The target was the CobW C-terminal domain of zinc-regulated GTPase metalloprotein activator 1 from Dictyostelium discoideum. The site, addressed by an antibody Fv, ran across several strands and onto the neighboring loops and helices.

Target sequence: IKSFIYKARRPFNSERLSNVIEKGSAVFGGVLRSKGFSWIASTPELIGMWNLAGVQMTILNYGYWLADLKPHEYPNLDLQKEIKKNWSEPFGDRRQELVFIGGNTMNQSLIESELNNCL

Starting Fv: VH: EVQLVESGGGLVQPGRSLRLSCTASGFRFSIYGMSWVRQAPGKGLEWVAEINLQGDTAHTEYAESVKGRFTISRDDSKSIVYLQMNSLRTEDTALYYCTRDSIFYESSPPGLFVFMDVWGKGTTVTVSS VL: DIQMTQSPSSVSASVGDRVTITCRASQSIDYELNWYQQKPGKAPKLLIYAASNLQSGVPSRFSGSGSGTDFTLTISSLQPEDFASYFCQQSFEFPLTFGGGTKVEME

Modelled complex:
């Protein structure tokens, strides 16, 4: 069992990301699970909930980045402080953070290259 | 003031339908997910359904006990979430709460999850012959 | 579905007592667990999100801990307004599920 975290501060192009996901095991072979949150160019204000388990992949819109809200719309102060720990101008909190967990056949370099091509 | 007010409950016979409404005020409705949670008399809490943001990408989730019979929907222009309940059964008898669903996300490890930070007072549904 | 087992089902306690409530998940849910309080005849109220984060306005005598499968809610010094039912709830995966509840009542 090994794991890595993919991080990026650019949104994914939706069409290119869909194409990578459709490659299935050609890219994600050996991945047992992936979780995190995603920034998608077609819905740039929304946080995508990234979930991959077995062959099932979902990205669901679940809320707004703080960077896309007005101050009076922010959640409670404790939540704001937790989220702002990862704030980086000009992006704010918008970013990719995806953990991949898999066995010895999981190809980190290939996964990262394919995802980078979606940026 | 943030408020959720449920309505539409009542007494119905098994096999009939009801539509519950939940009117939200005091916050920007369109940026939150919404859920229905029910509580049978003298029992604990059971999550029923959730709807995330409105639009073509809206996603709904249902408890297995209601899947195929209940439909959650929302109208962001009116700040209302609905629960259409078809083919009602006696075990659907409960106080139905509307909830506002906030999110929390973090890096260690990366994850996003949901919690119900605002609850309405509920509306009672009684399914009885 | 993830089963949430909450214990005890009830606790008799006096004002000033330390009360501990436990919640166990049927599989690891990391720390994606929330705690709610429900007073008689009232709607539930969020106390703690993500295992240990106190919701705004909740007194500091409430605390949460745990990760994986085992979680604890602690009231360090029980107050008269704390006699209520308490529910844990996992948000790791749908369907969202609650524990069976713990009723804290006056001894």
């Amino acid at each position: 069992i090994k794991s890595f975290i993919y991080k990026a501060r650019r949104p994914f192009n939706s069409e290119r990301l869909s194409n990578v996901i459709e490659k299935g095991s050609a890219v994600f072979g050996g991945v047992l699970r992936s979780k995190g949150f995603s920034w998608i160019a077609s819905t740039p204000e929304l946080i995508g909930m990234w979930n991959l388990a077995g062959v099932q992949m979902t990205i669901l819109n679940y809320g707004y980045w703080l960077a896309d809200l007005k101050p009076h719309e922010y959640p409670n102060l404790d939540l704001q402080k937790e989220i702002k720990k990862n704030w980086s101008e000009p992006f704010g909190d918008r970013r990719q953070e995806l953990v991949f967990i898999g066995g010895n056949t999981m190809n980190q370099s290939l996964i990262e290259s394919e995802l980078n091509n979606c940026l | 003031e943030v408020q959720l007010v449920e309505s539409g409950g009542g007494l119905v016979q098994p096999g009939r339908s009801l539509r519950l409404s939940c009117t939200a005020s005091g916050f920007r409705f369109s940026i939150y997910g919404m859920s229905w949670v029910r509580q049978a008399p003298g029992k604990g809490l059971e999550w029923v359904a959730e709807i995330n943001l409105q639009g073509d990408t809206a996603h709904t989730e249902y408890a297995e006990s209601v899947k195929g019979r209940f439909t959650i929907s929302r109208d962001d222009s009116k700040s209302i979430v609905y629960l259409q309940m078809n083919s009602l059964r006696t075990e659907d008898t409960a106080l139905y709460y509307c909830t506002r669903d906030s999110i929390f996300y973090e890096s260690s490890p990366p994850g996003l999850f949901v919690f119900m930070d605002v609850w309405g007072k509920g509306t009672t549904v009684t399914v009885s012959s | 579905d993830i089963q949430m087992t909450q214990s005890p089902s009830s606790v008799s306690a006096s004002v000033g007592d330390r009360v501990t409530i436990t919640c166990r998940a049927s599989q690891s849910i990391d720390y994606e667990l929330n705690w709610y309080q429900q007073k008689p005849g009232k709607a539930p109220k969020l106390l703690i999100y993500a295992a240990s984060n106190l919701q705004s306005g909740v007194p500091s005598r409430f605390s949460g801990s745990g990760s994986g499968t085992d979680f604890t809610l602690t009231i360090s010094s029980l107050q008269p307004e704390d006699f209520a039912s308490y529910f844990c709830q996992q948000s790791f995966e749908f369907p969202l599920t609650f524990g069976g509840g713990t009723k804290v009542e006056m001894e």

All structures and binding effects described here were predicted by computation, not measured in the laboratory. Binder residues are marked HC (heavy chain) or LC (light chain), and unmarked residues belong to the target. Numbering is sequential along each chain and follows no antibody scheme.

In the starting model, CDR-H3 set HC Y105 against F37, I47, W65 and I83, and HC P110 against I5, E97 and V99. Residues from both chains surrounded Y62, while salt bridges joined HC R28 to E73 and LC E32 to K35.

Step 1 combined HC R28K, HC Y105R and LC F92L, and this form was predicted to grip the target about as tightly as the start, which remained the running best. HC K28 kept the salt bridge to E73, while LC L92 only grazed R33. HC R105 gave up I47 and I83 and formed salt bridges with E82 and D93, though near the like-charged R95. Gains and losses may have cancelled.

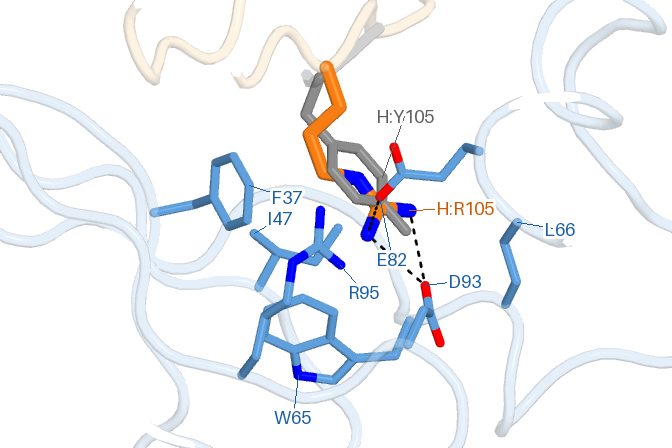
HC Y105R, with the old side chain in gray, the new one in orange, and target residues including F37, W65, E82, D93 and R95 in blue. In every panel, a dashed line is a polar contact in that particular model; the text follows the consensus of the predictions, so the two can differ.

Step 2 was HC P110W, and its computed effect on binding was unfavorable. The tryptophan lay against F37 and R95 and hydrogen-bonded to E97, but the proline's contacts with I5 and V99 were gone and the binder shifted. The large ring probably did not fit where the compact proline had sat.

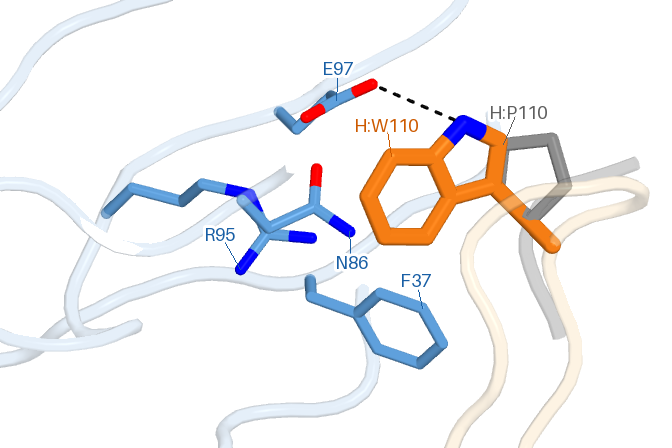
HC P110W near F37, R95 and E97, with the old binder laid onto the new pose.

Step 3, with HC R28Q, HC L53Y and HC V114Y, was worth a look because it greatly impaired predicted binding. The original residues had engaged E73, the patch of L46, G63 and Y64, and Y62, respectively. The mutant could not be placed reliably on the target, so there were no new contacts to interpret, and no single mutation could be blamed.

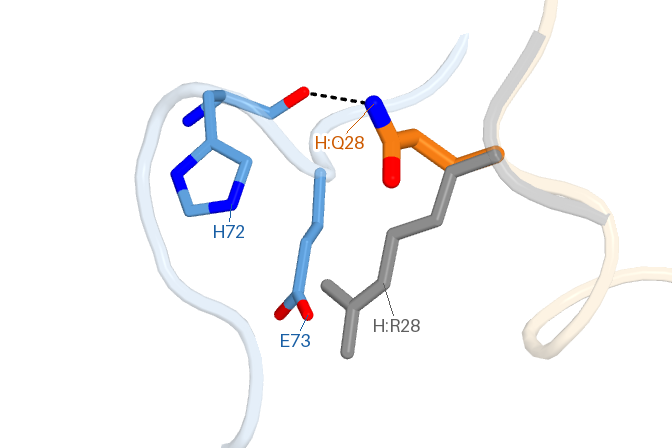
HC R28Q with H72 and E73, the old binder laid onto the new pose.

The thing to know about step 4, HC E106S, was that it strengthened the modelled interaction. The CDR-H3 glutamate had sat close to another negative charge, E82 on a target helix. Serine touched E82 and hydrogen-bonded to it, so a small polar group had plausibly replaced a repulsion. This design became the running best.

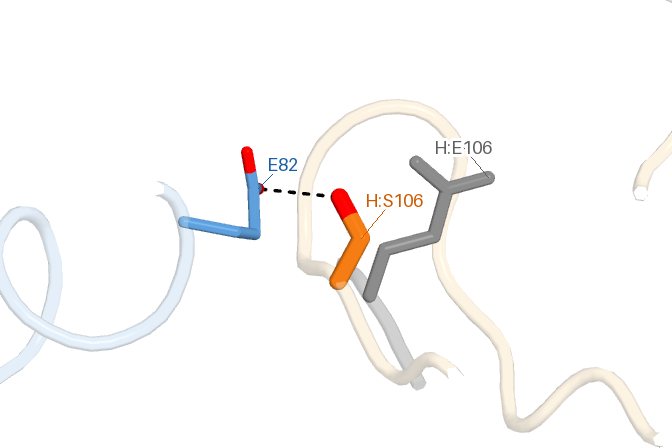
HC E106S beside E82.

In step 5, the HC Y105L form was expected to hold the target about as tightly as the running best, and it was not kept. Leucine retained F37, I47 and W65 but lost L79, I83 and the hydrogen bond to D93. An aliphatic side chain seemed sufficient for this hydrophobic patch.

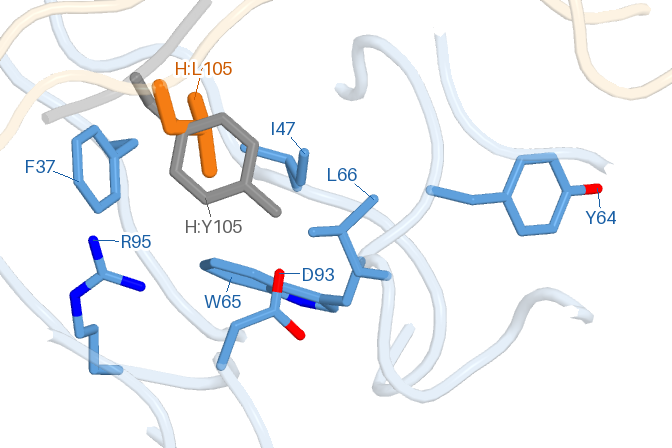
HC Y105L among F37, I47, W65 and D93.

Step 6 introduced HC S102M, with a strongly unfavorable effect on predicted binding. The CDR-H3 serine had only brushed P75 and N76. Methionine settled against P75, but the binder moved and HC R28 lost its salt bridge to E73. Accommodating the hydrophobic side chain may have cost more than the new contact returned.

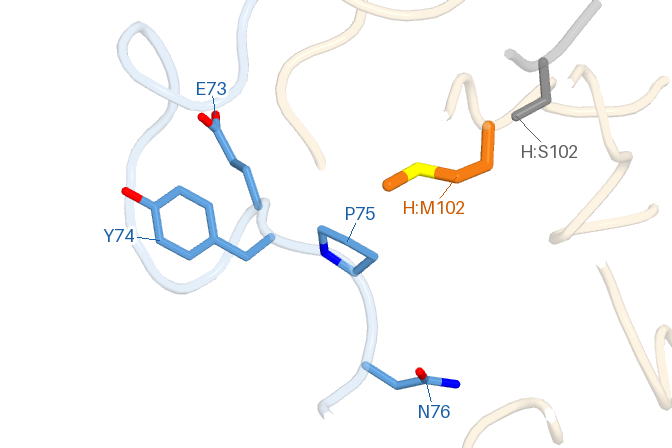
HC S102M beside E73, Y74, P75 and N76.

Step 7 brought together HC Q54G, HC F104L and HC G111V, and was notable for severely impairing computed binding. HC F104 had covered D78, L79 and E82, whereas leucine reached only L79. HC G54 lost a faint contact with L46, and HC V111 touched F37 as lightly as the glycine had. Reduced packing or altered loop flexibility could have contributed, but the mutations were not tested separately.

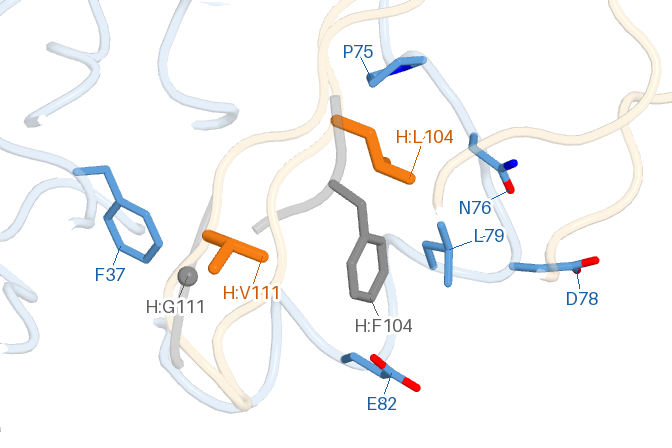
HC F104L and HC G111V with F37, D78, L79 and E82.

The main point about step 8, HC P110R, was that it greatly weakened the predicted interaction. Arginine kept V99 and formed a salt bridge with E97, but left I5 and brought its charge close to K7. Together with the tryptophan result, this suggested that the position needed proline's compact shape or its restraint on the backbone.

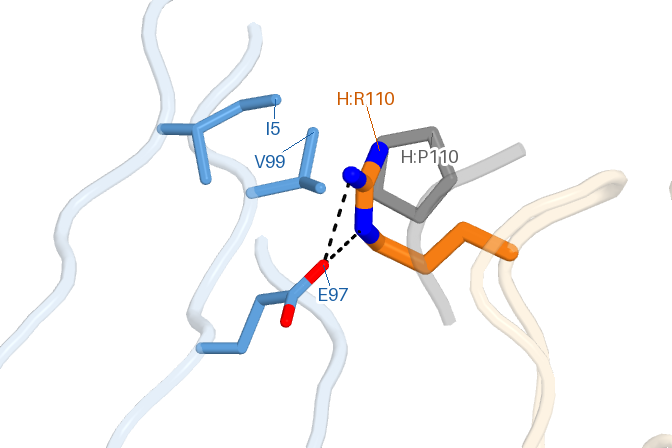
HC P110R near I5, E97 and V99.

In step 9, the HC F115L form was modelled to grip less tightly. The CDR-H3 phenylalanine had made little contact beyond grazing N76, and leucine gained packing against L77. However, HC Y105 lost W65 and L79, so the ring may have helped indirectly by supporting the loop.

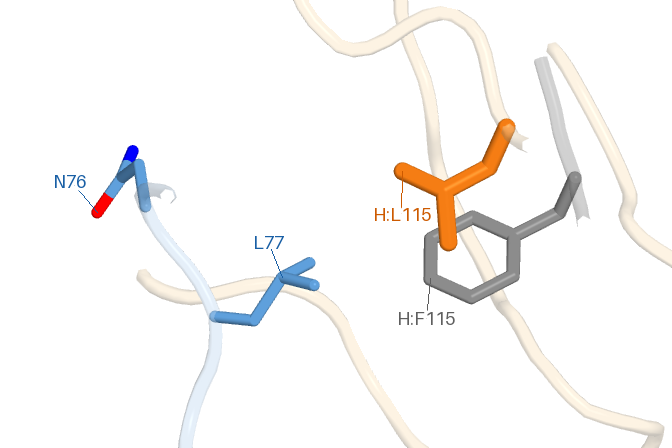
HC F115L beside N76 and L77.

Step 10 comprised HC Y32M, HC F104T and LC F94I, and the expected effect on binding was unfavorable. Threonine kept only L79 of the three residues HC F104 had covered. HC M32 remained marginal near P75, and LC I94 lost light contacts with L60 and Y62. Removing three aromatic rings probably thinned the interface, though their individual shares were unknown.

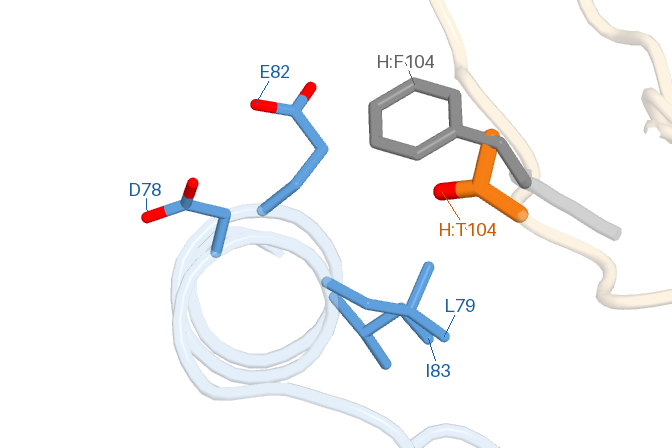
HC F104T near D78, L79, E82 and I83.

Step 11, HC S108Y, was of interest because it hardly moved predicted binding, leaving the running best unchanged. Serine had skimmed E82, and the much larger tyrosine merely skimmed E82, K85 and N86. This CDR-H3 position appeared to have room for bulk without rewarding it.

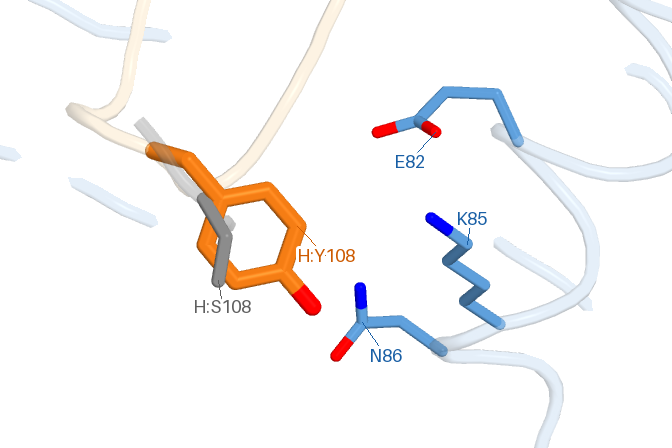
HC S108Y alongside E82, K85 and N86.

What mattered about step 12, HC L53K, was that it weakened the computed interaction. The CDR-H2 leucine had rested on L46, Y62 and G63, while lysine made only a glancing contact with N61. A charged side chain was likely a poor match for this largely nonpolar surface.

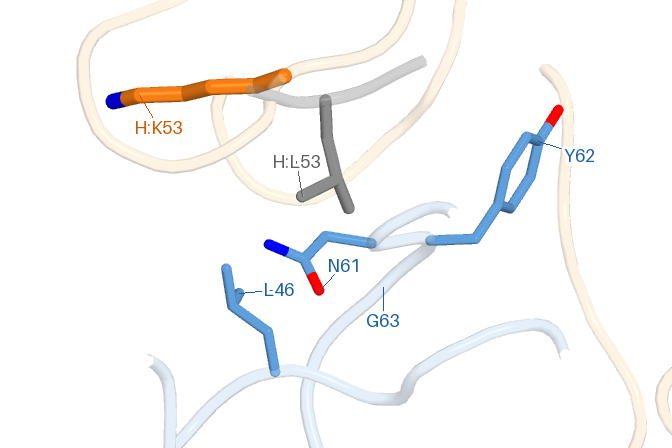
HC L53K with L46, N61, Y62 and G63.

In step 13, the HC S106M form was predicted to hold the target far less tightly. Methionine lost the serine's hydrogen bond to E82 and scarcely reached E82 or F37, while neighboring HC Y105 came away from W65 and L79. Being uncharged was apparently not enough here, and small size or polarity also seemed to matter.

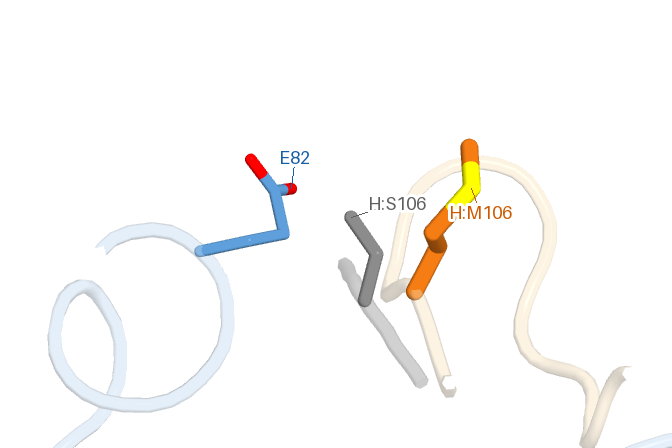
HC S106M beside E82.

Step 14 was HC Y105F, and its modelled effect on binding was strongly unfavorable. Phenylalanine kept F37, I47 and W65, but lay against D93 without the tyrosine's hydrogen bond. The bonds from HC S106 to E82 and HC S107 to E97 also disappeared. Leucine had lost the D93 bond harmlessly, so that loss alone was no explanation. A bare ring pressed against the aspartate may have been the difference.

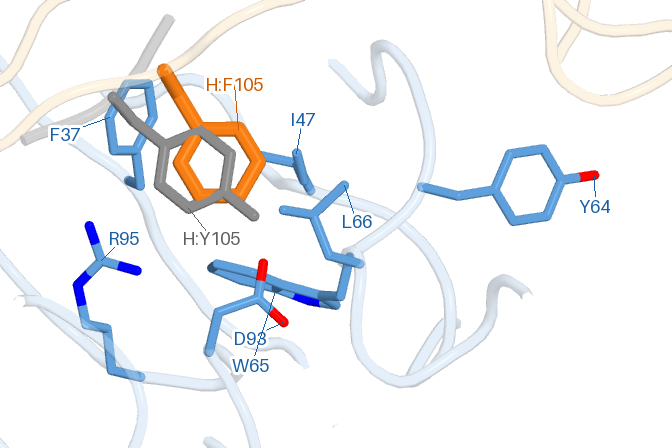
HC Y105F among F37, I47, W65, L66 and D93.

Step 15, HC S102Q, deserved a look because it improved predicted binding, and it joined HC E106S in the running best. Where serine had brushed P75 and N76, glutamine packed against L79, as HC F115 and LC Y49 now did too. These gains seemed to outweigh the lost contacts of HC Y105 with L79 and HC S106 with E82. Since methionine had fared badly here, the polar tip probably mattered along with length, though the contacts did not show how.

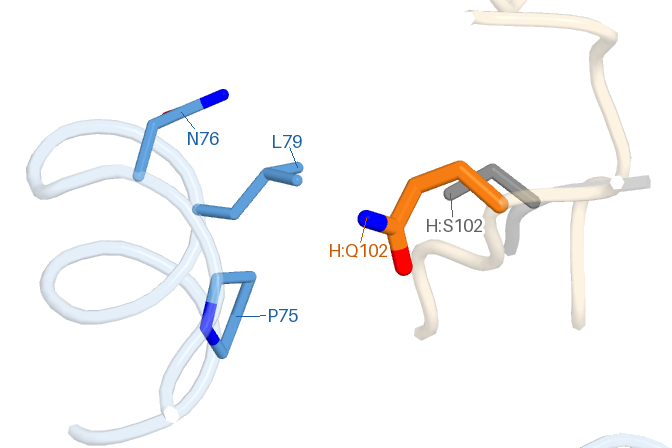
HC S102Q near P75, N76 and L79.

The thing to know about step 16, combining HC N52Q, HC Y105L and LC L96W, was that it strengthened the predicted interaction, and all three mutations were kept. HC Q52 traded a hydrogen bond to the N61 backbone for packing on Y62, which LC W96 also touched lightly where leucine had made no lasting contact. HC L105 held F37, I47 and W65 while giving up I83, L66 and D93, and HC S106 regained its bond to E82. HC Y105L alone had been neutral in an earlier background, so the gain may have arisen around Y62 or from the combination.

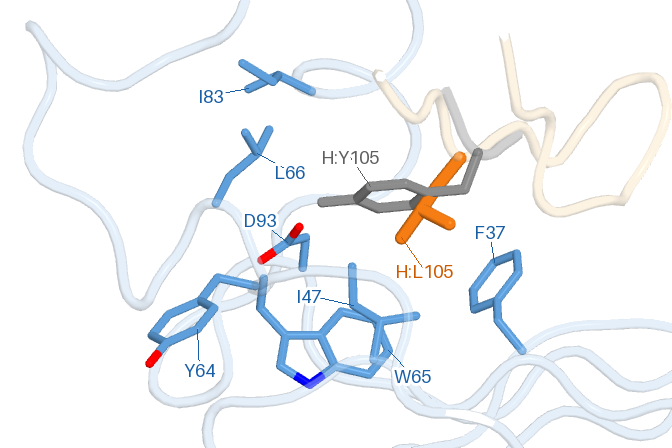
HC Y105L with F37, I47, W65, I83 and D93.

The step 16 design was the best overall, with far better predicted binding than the start and a confidently modelled interface. It carried HC N52Q, HC S102Q, HC Y105L, HC E106S and LC L96W.

Final Fv: VH: EVQLVESGGGLVQPGRSLRLSCTASGFRFSIYGMSWVRQAPGKGLEWVAEIQLQGDTAHTEYAESVKGRFTISRDDSKSIVYLQMNSLRTEDTALYYCTRDQIFLSSSPPGLFVFMDVWGKGTTVTVSS VL: DIQMTQSPSSVSASVGDRVTITCRASQSIDYELNWYQQKPGKAPKLLIYAASNLQSGVPSRFSGSGSGTDFTLTISSLQPEDFASYFCQQSFEFPWTFGGGTKVEME

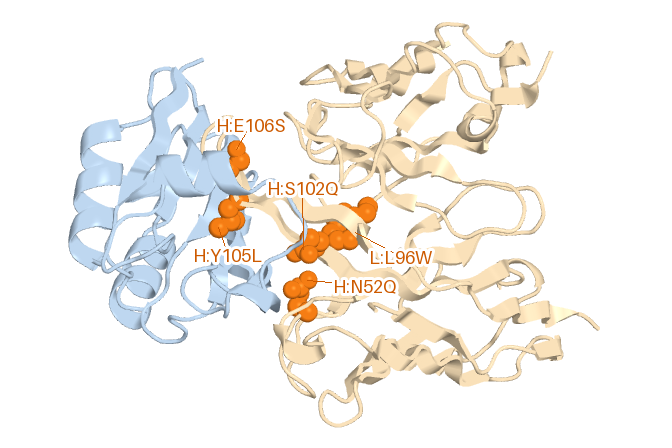
The whole final complex, with the target in pale blue, the binder in pale orange, and side chains that differ from the start as orange spheres.

Overall, the predictions favored a hydrophobic core supplied mostly by CDR-H3. It had leucine or tyrosine at HC 105 against F37, I47 and W65, proline at HC 110 over I5 and V99, and phenylalanines at HC 104 and HC 115 near L77. Y62 was enclosed by HC Q52, HC I103, HC L112 and HC V114 and hydrogen-bonded to HC E50, with nonpolar HC L53 alongside.

Around that core, the predictions favored polar side chains: glutamine at HC 102 and a small serine at HC 106 facing E82. The best model also retained hydrogen bonds from HC S107 to N86, R95 and E97, and salt bridges from HC R28 to E73 and LC E32 to K35. The choices to avoid, on these predictions, were glutamate or methionine at HC 106, methionine at HC 102, phenylalanine at HC 105, large residues at HC 110, leucine at HC 115 and lysine at HC 53.